# Editing a nanobody against an Actinobacillus TenpIN toxin

The target is a TenpIN family toxin, or possibly one domain of it, from a type III toxin-antitoxin system in Actinobacillus. The site combines strands carrying hydrophobic side chains with neighbouring helices and loops, and it is rich in lysine.

Target sequence: MLVKILGCDFAIPLHSNIKKGFILGINQETGIKHGLDYLKAICITDKTKYIGDRYYLKERQEFNKINNAQKHIIQEFEKFVKKYIKAVQEQNENILRTNYRNTTLVYYHHLLGITTK

Starting nanobody (VHH): QVQLQESGGGLVQAGGSLRLSCAASGGTVSKLSVGWFRQAPGKEREFVAASYSYNGDTYYADSVRGRFTISRDNAKNTVYLEMNSLKPEDTAVYYCAATDEDYGDFDEGHEYDFWGQGTQVTVSS

The predicted pose of the binder on its target:
């Protein structure tokens, strides 16, 4: 899913076993969640490089869920990124190690306006 | 600012039913993701059930699936945990927790910003 927030274009990947994101389904036997993975979002500075790849939904009901929830996903993803920026600026290592573990957002500090100190 | 108050705990016989309430103030329950947790004496706090704010999707710990139901009453600004077919191993202090996020792993306690004080549920054999 392509989302523009904070002046940046993001591609939010569809993954299984997600920890932060928009949930499309939960396997009730295992508790494993799949959906749009906010932790693994990629900022696209060169849209031609990323737009050509296969990012599509397997099933029509998942497409309809995402399509119907676009405004909600944009608002929640922006909140997610803003909380990340705040945690970095405040050097809140507890939040960074738990809520943002292994996030790709670490690569985009310069695009998010974060001054590393 | 969001405050949560649990009620409805008590003593119940095995096989019985009980409904816990979590009344919210300082926030709107329809905009909150809500979870229930429990802690028995000498044990770690464990996940029970969660409800996402956007679409109300729910999921449950394996130990309670099919017996417990999480629900909301937006008019009363309250979340419920309906517990059926209760077992002695369900004995614990039950906690309501909430956050204004809709993107977290809500079986994890650190995802929640607001916590109630807890209510005791005791299931006798």

Numbering is sequential along each chain, not by an antibody scheme. All structures and binding outcomes here are computed predictions rather than measurements.

The nanobody's CDR2 lies against the target's Phe22, Ile23 and Ile26, while CDR3 reaches from Lys19 and Lys20 to the helix bearing His72, Glu76 and Lys83. Each step edits the current lead, initially the starting design, and is compared with it.

## Step 1: Y54L and T58Y

In CDR2, Tyr54 rests against the target's Phe22, Ala69 and His72, while Thr58 grazes Gln28. With leucine and tyrosine in their places, predicted affinity falls sharply, and the pair is dropped. No reliable binding mode emerges. Losing a ring at 54 or adding bulk at 58 could be responsible.

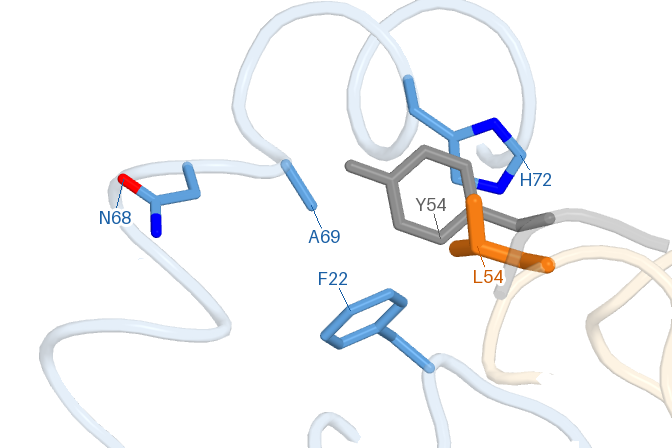
Y54L beside target Phe22, Asn68, Ala69 and His72, with the old side chain gray, the new one orange and target residues blue. Dashes in these pictures mark polar contacts in a single prediction; some don't hold up in repeat predictions, and the text doesn't count them.

## Step 2: D107V

CDR3's Asp107 only brushes the target's Lys33. Valine leaves predicted affinity essentially level, so the lead stands. Val107 finds no lasting partner, and the binder's Asp105 loses its salt bridge to Lys19, suggesting that neither interaction contributes much.

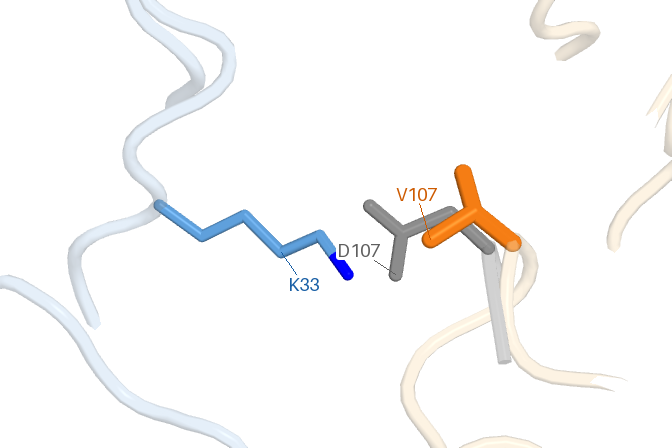
D107V and target Lys33.

## Step 3: H110Y

His110 in CDR3 hydrogen-bonds to the target's Asn99. With tyrosine here, predicted affinity rises, and this becomes the current lead. Tyr110 lies against Thr98 and Asn99 and hydrogen-bonds to the Thr98 backbone. Its longer reach and broader ring probably outweigh the packing that the binder's Glu101 loses against Lys83.

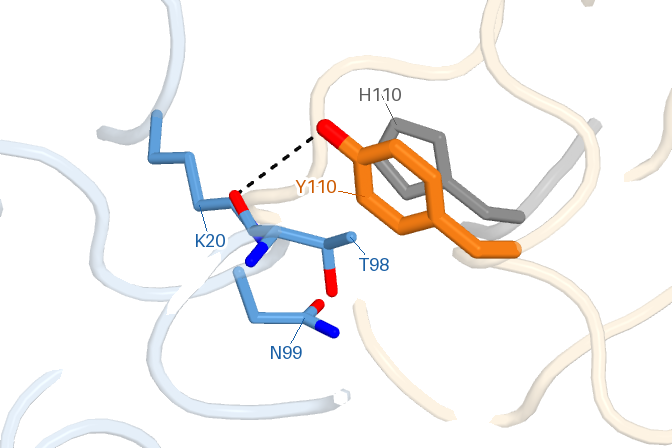
H110Y with target Lys20, Thr98 and Asn99.

## Step 4: Y54F and D102I

Tyr54 loses the hydroxyl from the ring that meets Phe22, Ala69 and His72. Isoleucine replaces CDR3's Asp102, which hydrogen-bonds to the target's His72 and, through its backbone, to Glu76. Predicted affinity falls steeply, and both edits are discarded. The complex cannot be modelled with confidence. Isoleucine's inability to hydrogen-bond to histidine is a plausible cause, though not isolated.

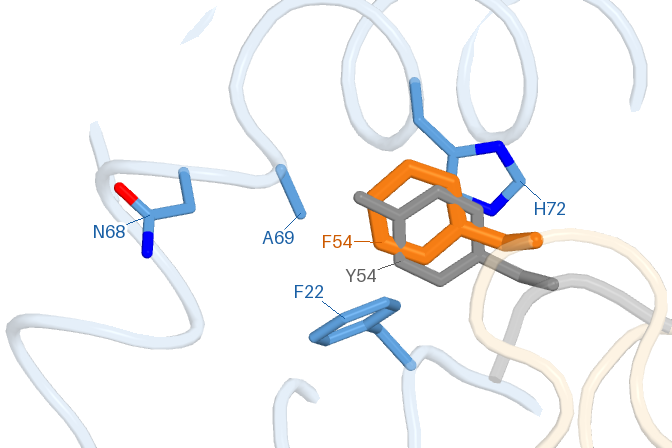
Y54F with target Phe22, Asn68, Ala69 and His72.

## Step 5: D100F and Y110S

CDR3's Asp100 makes a backbone hydrogen bond to the target's Lys79, and Tyr110 covers Thr98 and Asn99. The pair brings a large fall in predicted affinity and is not kept. The nanobody's placement becomes uncertain. Serine may be too short to span the gap, or phenylalanine ill suited to the charged surroundings.

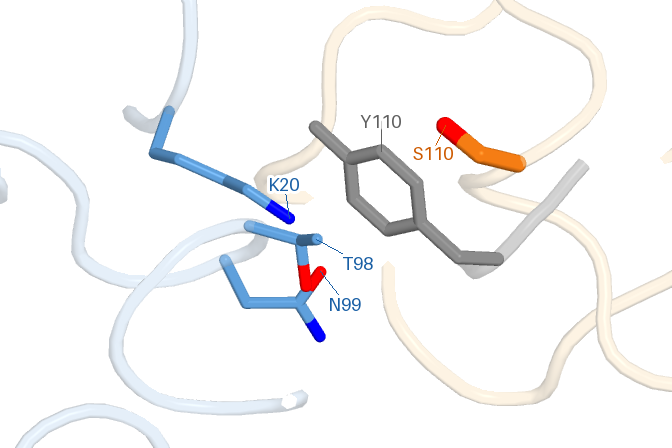
Y110S with target Lys20, Thr98 and Asn99.

## Step 6: Y52W and D100N

Tyr52 in CDR2 leans on the target's Ile23, while Asp100 holds its backbone bond to Lys79. Predicted affinity falls, leaving the lead unchanged. Trp52 still meets Ile23, but Asn100 merely skims Lys79. The binder's Tyr59 and Asp102 lose hydrogen bonds to Lys33 and His72 respectively, and Asp102 sits near the like-charged Glu76. Either the larger ring or the missing charge may have shifted the loops.

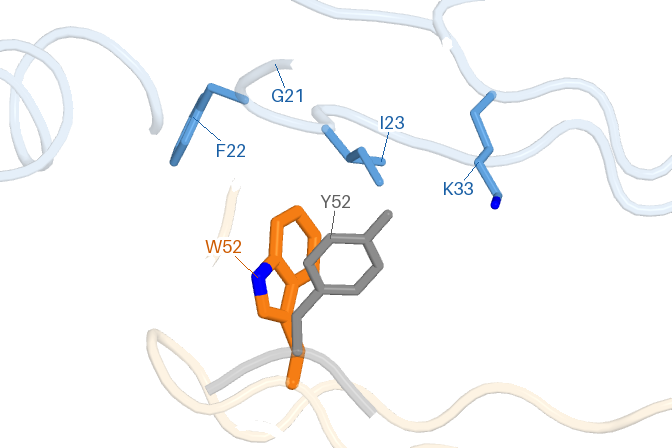
Y52W with target Gly21, Phe22, Ile23 and Lys33.

## Step 7: Y103G

CDR3's Tyr103 nestles among the target's Gly21, Tyr38, Glu76, Lys79 and Phe80, and pairs backbone to backbone with Gly21. Glycine makes predicted affinity fall sharply and is rejected. No dependable pose remains, suggesting that the ring is an anchor. Glycine would leave its space empty and loosen the loop.

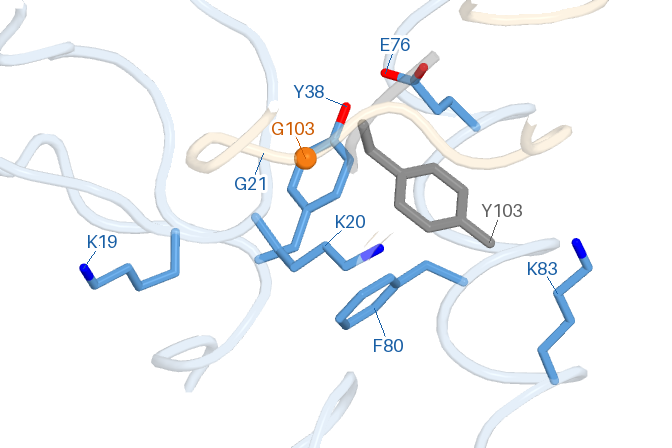
Y103G with target Lys19, Lys20, Gly21, Tyr38, Glu76, Phe80 and Lys83.

## Step 8: D105N and Y110F

CDR3's Asp105 pairs with the backbone of the target's Lys19 and forms a salt bridge with Lys33, while Tyr110 bonds to the Thr98 backbone. Together the edits make predicted affinity fall, and neither is retained. Asn105 keeps Lys19 but offers Lys33 only a neutral hydrogen bond, and the binder's Tyr59 loses its bond to that lysine. Phe110 keeps its packing without the hydrogen bond. Any of these polar losses could explain the decline.

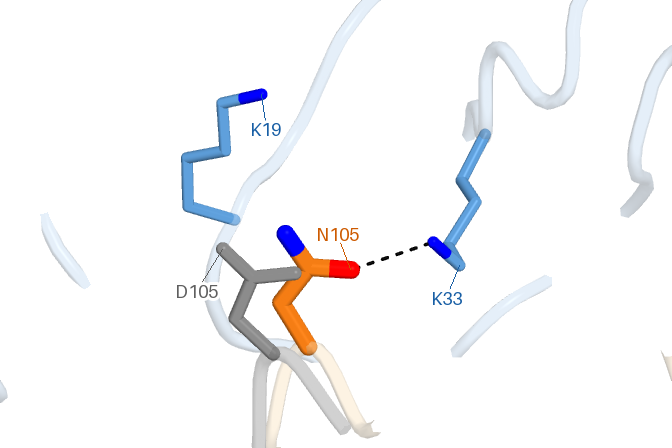
D105N with target Lys19 and Lys33.

## Step 9: D107E

Asp107 has no persistent target contact in the current lead. Lengthening it to glutamate makes predicted affinity rise, and the edit is carried forward. Glu107 only grazes the target's Lys33, whose hydrogen bond passes from the binder's Tyr59 to Tyr52, and Tyr59 settles against Gly31. The benefit may be indirect, since valine's neutral result argues against a need for charge here.

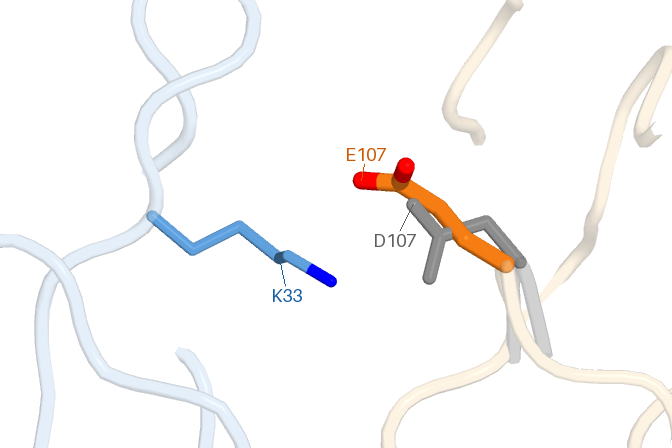
D107E and target Lys33.

## Step 10: Y54F and E111D

Tyr54 sits against Phe22, Ala69 and His72, and CDR3's Glu111 forms a salt bridge with the target's Lys20. Predicted affinity falls, so the pair is set aside. Phe54 keeps the same neighbours, which casts more suspicion on D102I in step 4. Asp111 keeps the bridge and adds a hydrogen bond to Asn99, but Tyr110 loses its bond to Thr98. The shorter acid may tug the loop, although Y54F could also contribute.

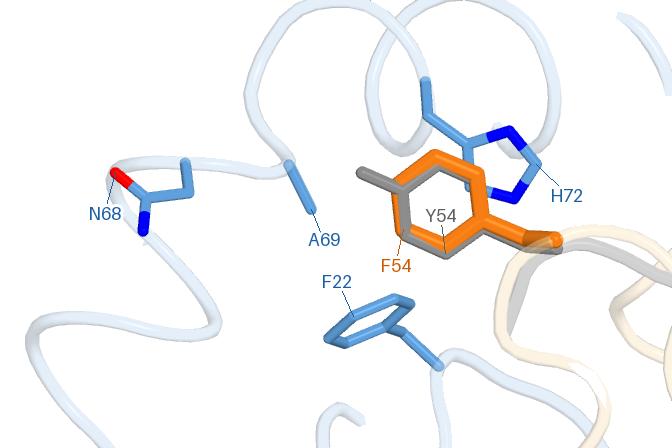
Y54F amid target Phe22, Asn68, Ala69 and His72.

## Step 11: E101R

Glu101 in CDR3 forms a salt bridge with the target's Lys83. On reversing its charge, predicted affinity falls, and glutamate stays. Arg101 lies against Lys83, so an attraction probably becomes a repulsion, at least in this background.

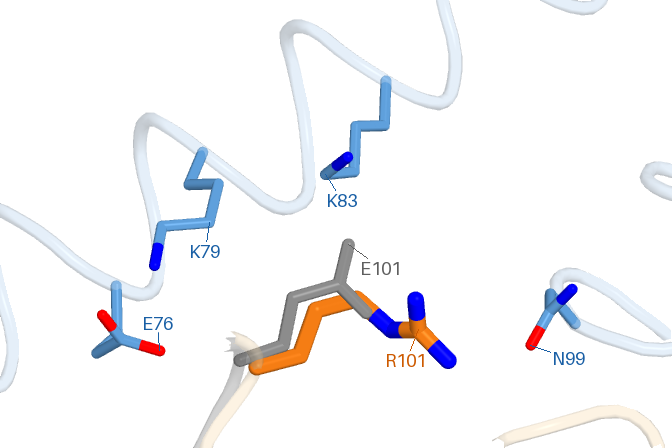
E101R with target Glu76, Lys79, Lys83 and Asn99.

## Step 12: Y52S and E101W

Tyr52 touches the target's Ile23 and bonds to Lys33, while Glu101 pairs with Lys83. Predicted affinity falls a long way, and the lead is unchanged. The models give no trustworthy arrangement. Serine probably uncovers Ile23, and tryptophan trades a salt bridge for bulk, but their effects cannot be separated.

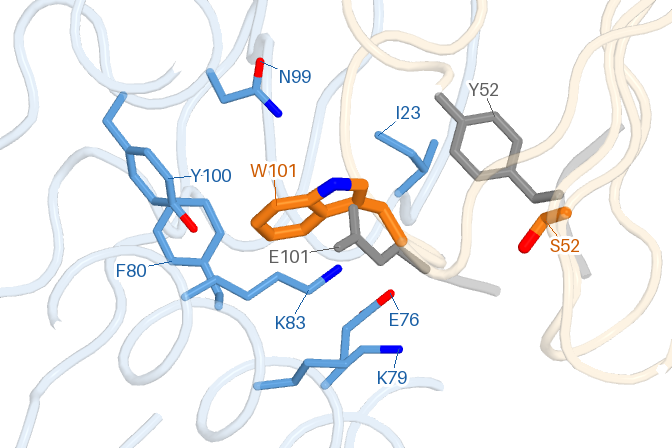
E101W and Y52S with target Ile23, Glu76, Lys79, Phe80, Lys83, Asn99 and Tyr100.

## Step 13: Y59F and Y103R

CDR2's Tyr59 rests on the target's Ile26 and Gly31, and Tyr103 fills the space by Tyr38 and Phe80. A steep fall in predicted affinity follows, and neither edit survives. Docking is again unreliable. Given glycine's result, Y103R is the likelier cause, as it removes the ring and brings positive charge near Lys79.

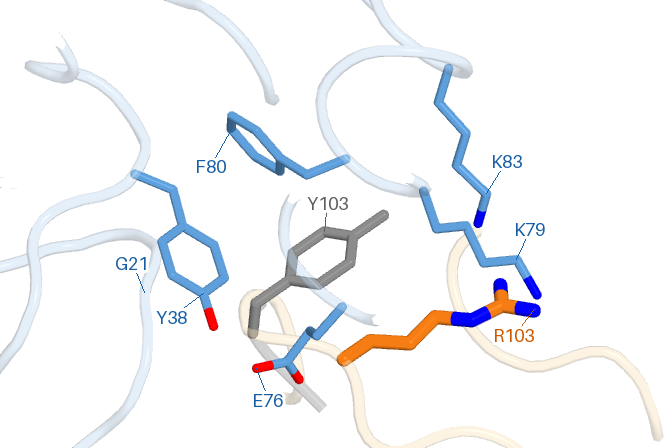
Y103R with target Gly21, Tyr38, Glu76, Lys79, Phe80 and Lys83.

## Step 14: D57L and D100E

Asp57 in CDR2 makes glancing contact with the target's Ile23 and Ile26, and Asp100 bonds through its backbone to Lys79. Predicted affinity rises, and both edits join the current lead. Leu57 now fits against both isoleucines and Glu100 preserves the backbone bond, though Tyr52 loses its bond to Lys33. Leucine suits this greasy patch better than a carboxylate, an appealing explanation that the paired edits cannot confirm.

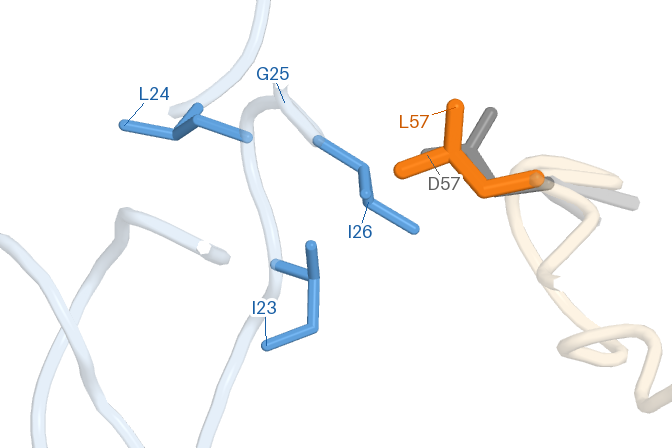
D57L with target Ile23, Leu24, Gly25 and Ile26.

## Step 15: E101R and F106L

Glu101 pairs with the target's Lys83, while CDR3's Phe106 has no regular target contact. With both edited, predicted affinity rises, giving a new lead. Arg101 remains near the like-charged Lys83, and Leu106 finds no steady partner, so their own contacts do not explain the gain. Elsewhere, Asp105 gives up contact with Lys20 and regains backbone pairing with Lys19, and Tyr110 bonds to Lys20. CDR3 may have resettled. Since E101R alone was unfavorable in step 11, F106L or the edits of step 14 may change its effect.

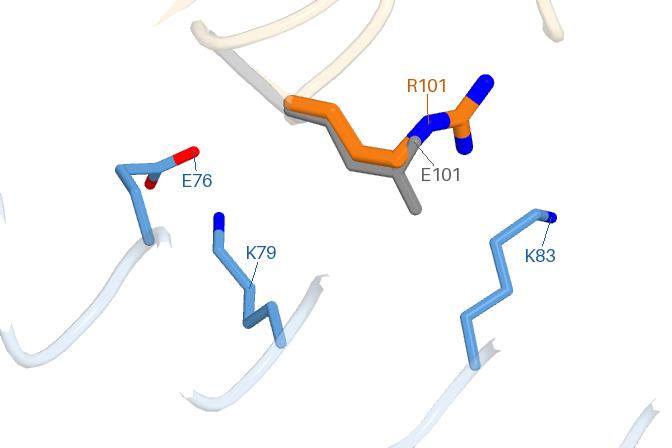
E101R beside target Glu76, Lys79 and Lys83.

## The resulting design

The best design overall carries D57L, D100E, E101R, F106L, D107E and H110Y. Its predicted affinity is far above the start's, and its interface is modelled with confidence.

Final nanobody: QVQLQESGGGLVQAGGSLRLSCAASGGTVSKLSVGWFRQAPGKEREFVAASYSYNGLTYYADSVRGRFTISRDNAKNTVYLEMNSLKPEDTAVYYCAATERDYGDLEEGYEYDFWGQGTQVTVSS

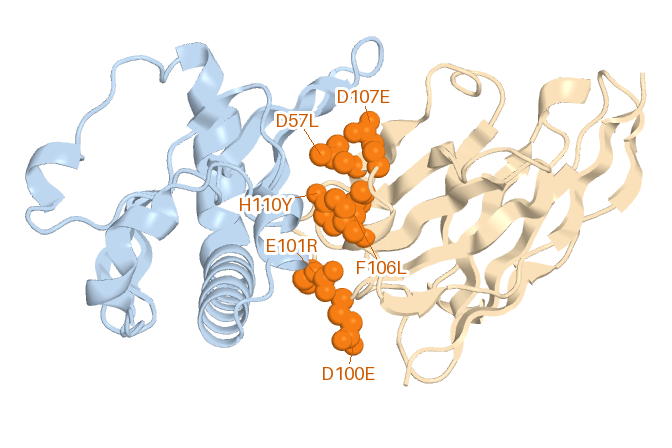
The final complex, with the target pale blue, the binder pale orange and side chains that differ from the start as orange spheres.

## What this target wants from a binder

The predictions most clearly favor tyrosine at binder position 103, beside the target's Tyr38 and Phe80, and at 110, over Thr98 and Asn99. In CDR2 they favor keeping tyrosines at 52, 54 and 59 and, on paired evidence, placing leucine at 57 against Ile23 and Ile26.

Around these contacts, the favored designs use acids: Glu100 near the target's Lys79, Asp102 at His72, Asp105 at Lys33 and Glu111 at Lys20, with Glu107 at the edge. Position 101 depends on context, and arginine is favored only in combination with other edits.

The predictions argue most directly against removing the ring at 103. More tentatively, because those edits came in pairs, they disfavor small or nonaromatic side chains at 52, 54 and 110, and neutral replacements for the acids at 100, 102 and 105.